Design review of a nanobody against a Methanobrevibacter DUF5615 protein

The target is a DUF5615 domain-containing protein from Methanobrevibacter: MVVFNMEFICPVLGEGDERDFIAIGHAENFKIAVFTDLDMYHEGCKYLGVSGYEPIKVSDKLFKDLAKKDDEFTGIIVNIHNEKKIINKEELERL

The starting binder is a nanobody (VHH) of 113 residues: EVQLVESGGGVVQPGGSLRLSCVASRILDILSAMAWYRQTPGNQRDWLATINWRGTAKYADSVKGRFTVSRDNAKNTVYLQMNSLRPEDTALYYCRDYATGYWGQGTLVTVSS

Computed backbone of the complex, before any changes:
Amino acid sequence: MVVFNMEFICPVLGEGDERDFIAIGHAENFKIAVFTDLDMYHEGCKYLGVSGYEPIKVSDKLFKDLAKKDDEFTGIIVNIHNEKKIINKEELERL
Amino acid sequence: EVQLVESGGGVVQPGGSLRLSCVASRILDILSAMAWYRQTPGNQRDWLATINWRGTAKYADSVKGRFTVSRDNAKNTVYLQMNSLRPEDTALYYCRDYATGYWGQGTLVTVSS
């Protein structure tokens, strides 16, 4: 559990502090779209109709940190184009 | 898929102001970065400003301090407030959705005496 770092492929547009994730929902209640591997990433971006994003490997730590500092972030959606596994804030803490 | 519709263009005197709007119609609830560009005849579109969906903006040096981009995500609308307009700001102004790469049709701004 603590020893296992879950890693995701995350679509990112831009750099540094101005990085823009694919956010789904509303500004006051949004989730970030992530994928389990590059095949899922490519299929997912096609499903979403997005382009120009770069696939970046990230760990669950990034989302744990975001959950602490951003009250409007409510979790991640894994593989939105098929299984749509939602991992909410509370579940992120237990990973 | 997204549809983008710009509005608010018109004719103003030098030193005047205009506020442009870009309304996005989306099939999916994607929160996306948006940008403003402008184009004069015979030239490529010039980047002016980008705003991410959280509201963080970047500006081209040519408009910094005069133009302000903002957004209202509840209305799926991005704005460009243009102040201290100059004749060289005369152009067709476009918004662009960075998530899809799609462009709007443009709205014409003319700055002349």

The site consists mostly of target loops. In the starting model, the binder's CDR1 lies along strand residue Ala23 and the following loop at Gly25 and His26, and reaches Leu48 on a helix. CDR2 meets the target's acidic Glu18, Asp20, Asp70 and Glu72 and a nonpolar patch around its Phe30, while CDR3 contacts its Leu13, Ser51 and Tyr53. Numbering runs sequentially along each chain and follows no antibody scheme. Every structure and outcome here comes from prediction, with no affinity measured. Each round mutates the parent sequence, meaning the best design so far.

Round 1 makes D29Y and S32G in CDR1, and computed binding goes down. In the parent, binder Asp29 forms a main-chain hydrogen bond with target Gly25, and Ser32 only grazes target Asp20. The variant cannot be placed reliably on the target, so its contacts are unknown and neither mutation can be singled out. Both are dropped.

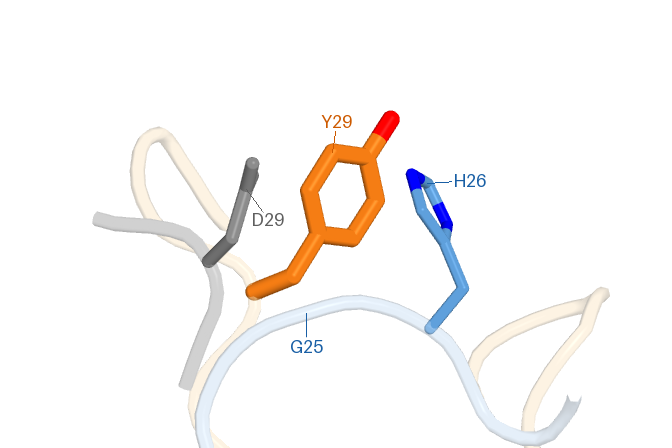
D29Y near target Gly25 and His26, with the old side chain in gray, the new one in orange and target residues in blue. The close-ups each come from a single predicted structure, whose polar contacts are dashed; the text follows the consensus of the predictions, so the two can differ.

Round 2 pairs W53F in CDR2 with Y98L in CDR3, and the variant outperforms the parent sequence in silico. Binder Trp53 hydrogen-bonds to target Asp20 and rests against Ala23, Ala27 and Phe30. The smaller Phe53 gives up Ala27, keeps the rest of that patch, and both lies against Asp20 and bonds to it through the backbone. Binder Leu98 only brushes target Leu13 and Ser51, whereas Tyr98 sits firmly against Leu13. A phenyl ring may fit the patch more easily than an indole, but the two effects cannot be separated. Both mutations carry forward.

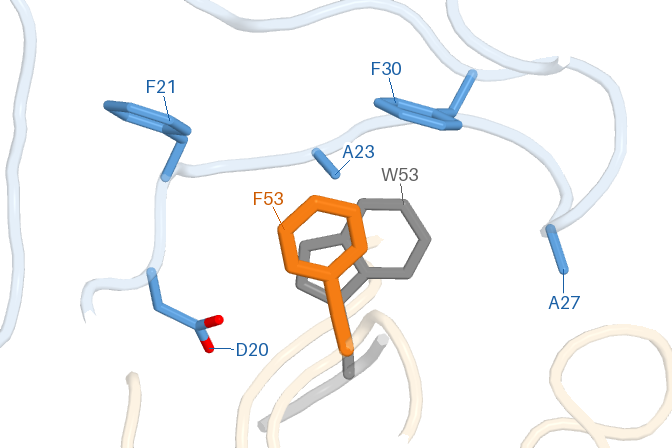
W53F among target Asp20, Phe21, Ala23, Ala27 and Phe30.

Round 3 changes three consecutive CDR1 residues with D29Y, I30F and L31G. Computed binding goes up. Binder residue 29 leaves target Gly25 and, as tyrosine, covers the hydrophobic Ile22 and Val50. Binder residue 30 moves off target Leu48 and, as phenylalanine, lies along Ile24 through Ala27 with a main-chain hydrogen bond to Ala23. Binder Gly31 keeps the backbone bond to Ala23 but loses the leucine's packing against Ala23, Gly25 and His26.

The loop appears to rearrange, with the new phenyl ring taking over surface that the leucine vacates. Elsewhere, binder Asn52 gains hydrogen bonds to the backbone of target Asp17 and Arg19, Leu98 settles against target Leu13, and Phe53 stops packing against target Asp20. All three mutations enter the parent sequence and share the credit. D29Y also appears in round 1, so its value may depend on its neighbours.

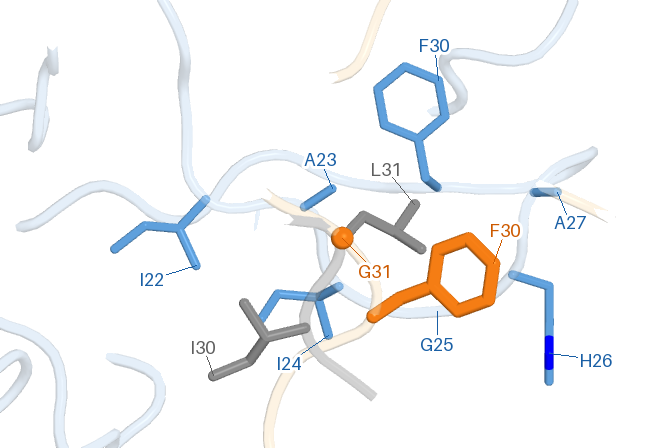
I30F and L31G beside target Ile22 through Ala27 and target Phe30.

Round 4 makes N52D in CDR2, and computed binding drops sharply. The parent's Asn52 touches target Asp20 and bonds to the backbone of Asp17 and Arg19, while the variant has no dependable docked structure. Aspartate is nearly the same shape as asparagine, so the likely problem is a negative charge beside the target's Asp17, Glu18 and Asp20. The parent sequence stands.

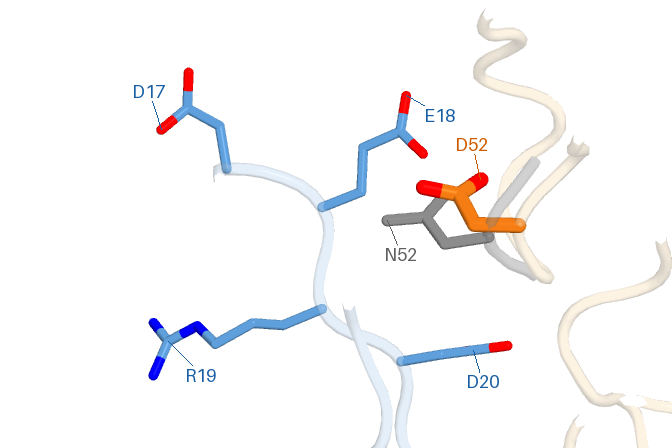
N52D beside target Asp17, Glu18, Arg19 and Asp20.

Round 5 combines S32A, F53L and L98W, one in each CDR, and underperforms in silico by a wide margin. In the parent, Ser32 skims target Asp20 and Tyr53, Phe53 covers target Ala23 and Phe30, and Leu98 meets target Leu13. The variant's placement is too uncertain to read. Losing the ring at 53 or adding bulk at 98 could each be responsible, as could the change at 32, and none is kept.

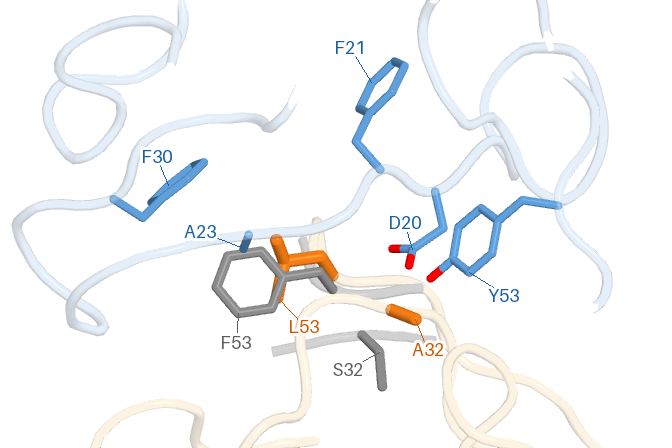
F53L and S32A, overlaid on the parent's pose, with target Asp20, Phe21, Ala23, Phe30 and Tyr53.

Round 6 introduces A33R in CDR1, and computed binding falls steeply. Binder Ala33 sits directly against target Asp20 and hydrogen-bonds to it through the backbone. Arginine might seem a natural partner for that acid, yet no credible complex emerges. The long side chain probably lacks room where the main chain approaches so closely. Ala33 stays.

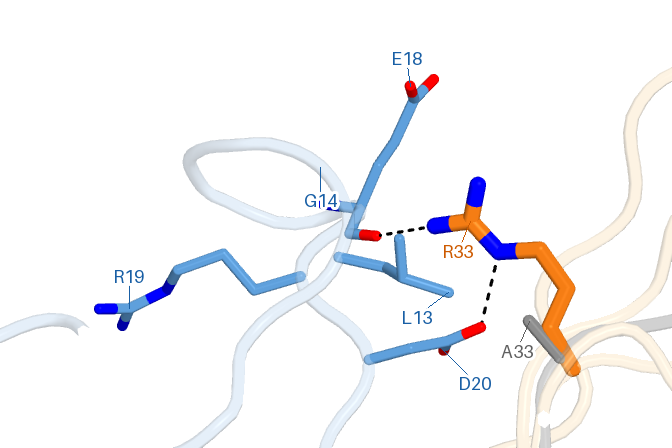
A33R with target Leu13, Gly14, Glu18, Arg19 and Asp20.

Round 7 brings F30L, S32T and A57G, and the result greatly underperforms the parent sequence in silico. Of the residues replaced, binder Phe30 has the broadest contact, along target Ile24 through Ala27. Ser32 is marginal, and Ala57 has no consistent partner. That makes the lost ring a reasonable suspect, but the variant has no trustworthy pose in which to check. All three mutations are discarded.

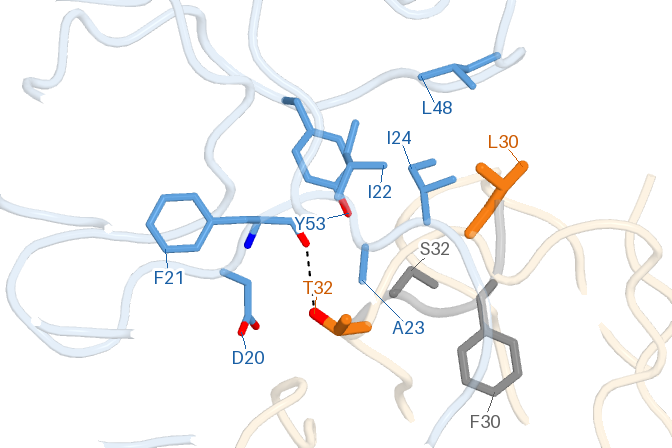
F30L and S32T with target Asp20 through Ile24, Leu48 and Tyr53.

Round 8 applies L28E, G31A and F53L, and computed binding goes far down. The parent's Leu28 leans on target Tyr47 and Leu48, Gly31 pairs with the backbone of target Ala23, and Phe53 occupies the nonpolar patch. The prediction settles on no clear arrangement for the variant. A charge against the helix, a methyl group beside the strand and a missing ring are all possible causes. The parent sequence is unchanged.

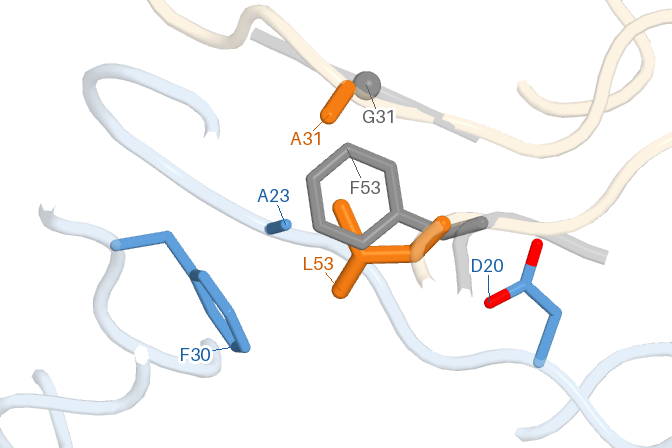
F53L and G31A near target Asp20, Ala23 and Phe30.

Round 9 tests F30V, N52T and L98A, a set that underperforms heavily in silico. The mutations affect the binder's contacts with target Ile24 through Ala27, the acidic loop around Asp20, and Leu13, respectively. Valine and alanine both offer less nonpolar surface than the residues they replace, which may matter, but without a reliable complex the cause stays open. Nothing carries forward.

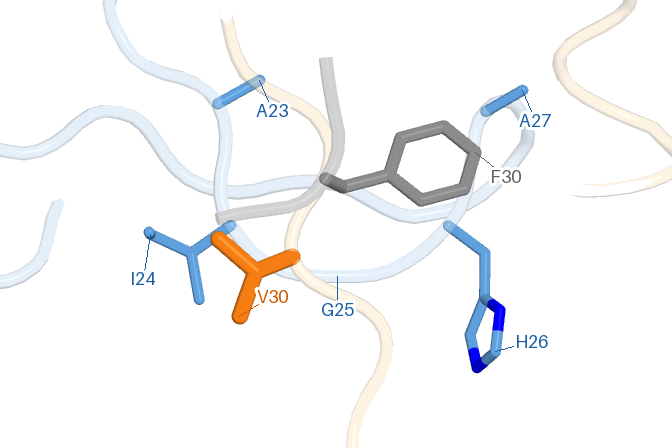
F30V beside target Ala23 through Ala27.

Round 10 makes L28N in CDR1, and computed binding rises. Where binder Leu28 simply rests on target Tyr47 and Leu48, Asn28 hydrogen-bonds to the Tyr47 backbone and still touches Leu48. A neutral amide seems to suit the available backbone of this helix. Further away, binder Ala33 gains a backbone hydrogen bond to target Tyr53, Ala99 gains one to target Gly52, and Arg54 reaches target Leu66, while Asn52 loses its bond to target Asp17. Some of the benefit may therefore come from a reseating of the whole binder. L28N joins the parent sequence.

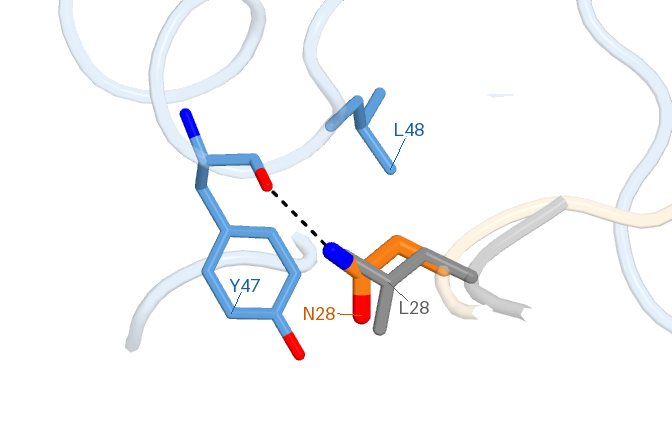
L28N beside target Tyr47 and Leu48.

Round 11 groups F30V, G31A and K58G, and brings a large fall in computed binding. In the parent, Phe30 and Gly31 both bond to the main chain of target Ala23, and Lys58 forms a salt bridge with target Glu18. Glycine cannot make that bridge, and the other mutations may disturb the fit of CDR1, though the variant docks too uncertainly to show which matters. The set is rejected.

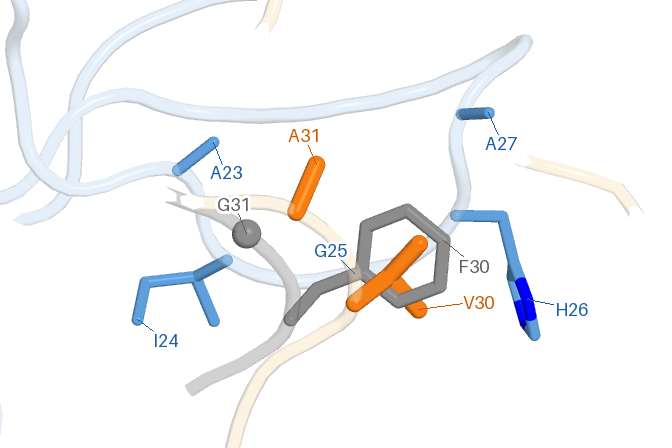
F30V and G31A along target Ala23 through Ala27.

Round 12 takes N52T alone, and it outperforms the parent sequence in silico. By this stage the only steady contact of binder Asn52 is its packing against target Asp20. Thr52 preserves this, and binder Arg54 adds packing against target Asp70. These small differences do not fully explain the gain. They do suggest that the amide is dispensable, supporting charge as the trouble in round 4, and that the loss in round 9 owes more to the other mutations or the earlier parent. Thr52 is retained.

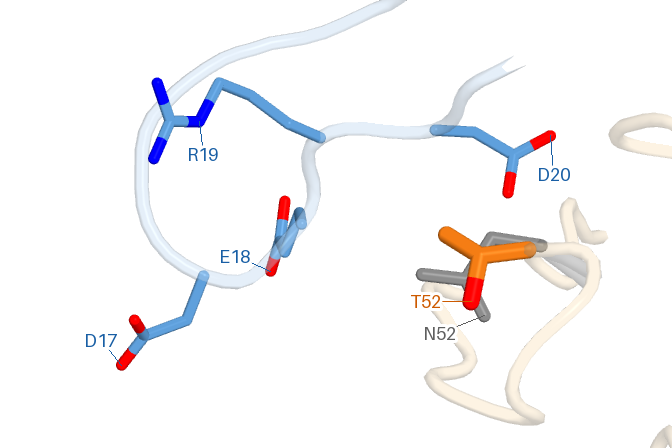
N52T with target Asp17 through Asp20.

Round 13 makes T100S in CDR3, and computed binding goes up. Threonine and serine form the same backbone hydrogen bond to target Ser51. The new contact lies in CDR1, where binder Tyr29 now also touches target Leu48. Why removing a methyl group helps is not evident from the local contacts. Ser100 passes into the parent sequence.

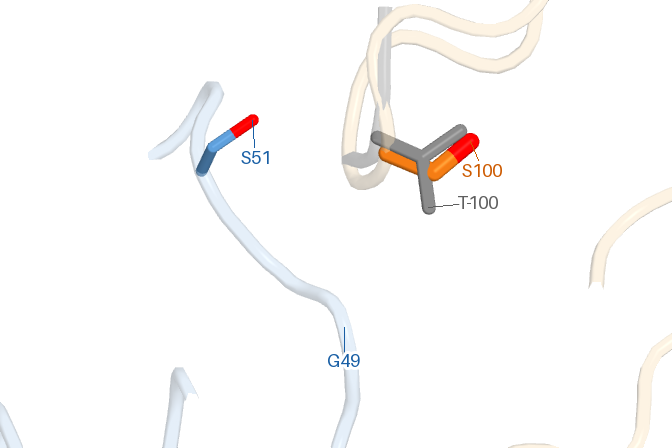
T100S near target Gly49 and Ser51.

Round 14 couples F53Y with A99L, and the pair underperforms severely in silico. Binder Ala99 lies against target Val50 and Tyr53, with its main chain bonded to those of Ser51 and Gly52, while binder Phe53 faces target Ala23 and Phe30. No convincing pose is found for the variant. Leucine could pry the paired backbones apart, or the added hydroxyl could sit poorly on the nonpolar patch. Neither mutation is adopted.

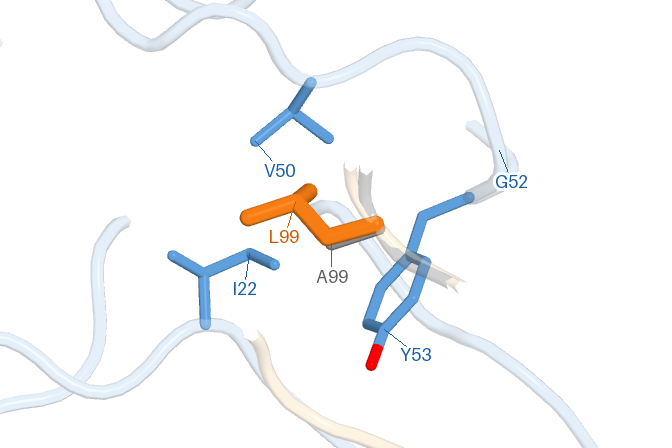
A99L, overlaid on the parent's pose, with target Ile22, Val50, Gly52 and Tyr53.

Round 15 introduces R54Y in CDR2, and computed binding goes down. Binder Arg54 lies against target Phe30 and forms salt bridges with Asp70 and Glu72. Tyr54 contacts target Phe30 and Leu66 but has no charge to offer the acids, and binder framework residue Asn73 loses touch with target Ala27. The ring's packing apparently does not repay the lost charge pairing, so Arg54 remains.

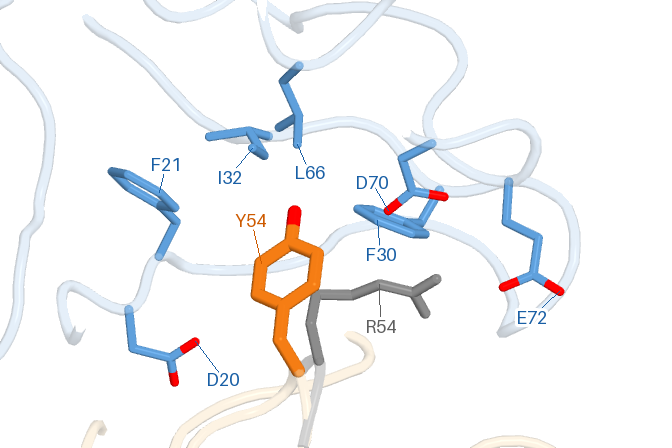
R54Y among target Phe30, Leu66, Asp70 and Glu72.

Round 16 makes F30N in CDR1, which strongly underperforms the parent sequence in silico. Binder Asn30 keeps the main-chain bond to target Ala23 and adds a hydrogen bond to the Gly25 backbone. However, its packing shrinks to Gly25 alone, where phenylalanine spans Ile24 through Ala27, and binder Asn73 again loses target Ala27. Broad coverage of this loop seems worth much more than an added polar contact. The parent keeps Phe30.

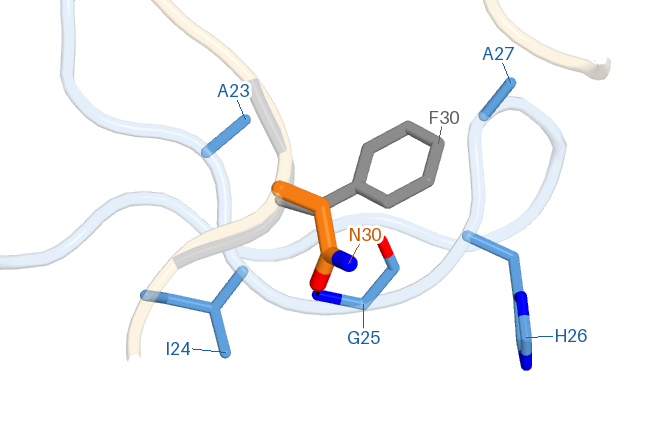
F30N beside target Ala23, Ile24, Gly25, His26 and Ala27.

Round 17 isolates G31A, and computed binding goes down sharply. Binder Gly31 hydrogen-bonds to target Ala23 backbone to backbone, and with alanine the complex is no longer predicted reliably. The starting design accommodates leucine here, so the need for glycine probably belongs to the rearranged CDR1, which may lack room for a side chain or require backbone angles that favor glycine. The same effect could contribute to rounds 8 and 11. Gly31 is kept.

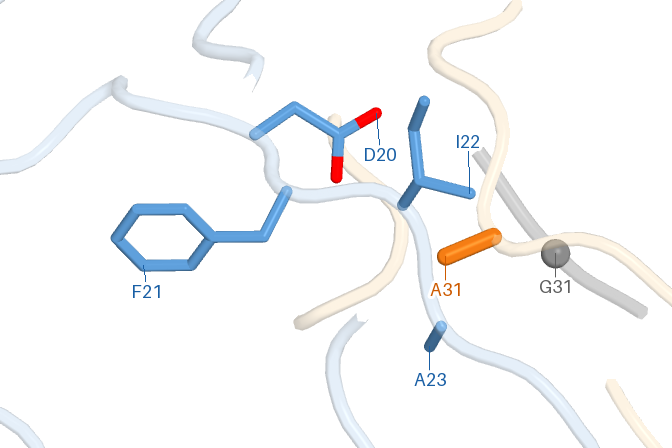
G31A with target Asp20, Phe21, Ile22 and Ala23.

The best design overall is the one from round 13, carrying L28N, D29Y, I30F, L31G, N52T, W53F, Y98L and T100S. It far outperforms the starting design in silico, and its interface is predicted with confidence.

Its sequence is: EVQLVESGGGVVQPGGSLRLSCVASRINYFGSAMAWYRQTPGNQRDWLATITFRGTAKYADSVKGRFTVSRDNAKNTVYLQMNSLRPEDTALYYCRDLASGYWGQGTLVTVSS

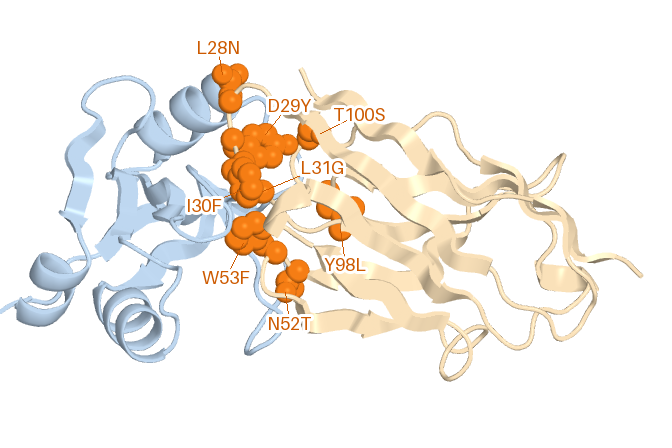
The whole final complex, with the target in pale blue, the binder in pale orange and the side chains that differ from the start as orange spheres.

Against this target, the predictions favor a CDR1 that pairs its backbone with target Ala23 and covers the surface on either side. Binder Phe30 spans target Ile24 through Ala27, with glycine beside it at 31, and single mutations at either position cost a great deal of computed binding. Binder Tyr29 covers target Ile22, Leu48 and Val50, although it is never tested alone. At binder position 28, a neutral asparagine that bonds to the target Tyr47 backbone is preferred to leucine.

Around target Asp20, the models favor small, uncharged binder residues, with alanine at 33 and threonine at 52. Positive charge fits at binder Arg54, facing target Asp70 and Glu72, and probably at Lys58, facing target Glu18. Binder Phe53 suits the patch at target Ala23 and Phe30, and Leu98 suits target Leu13, though both rest on combined mutations. Small residues at binder positions 99 and 100, alanine and serine, accompany the backbone bonds to target Ser51 and Gly52. The predictions argue against an acid at binder position 52, a long side chain at 33, loss of the charge at 54, a small polar replacement for the ring at 30, and even a methyl group at 31 once CDR1 has this arrangement.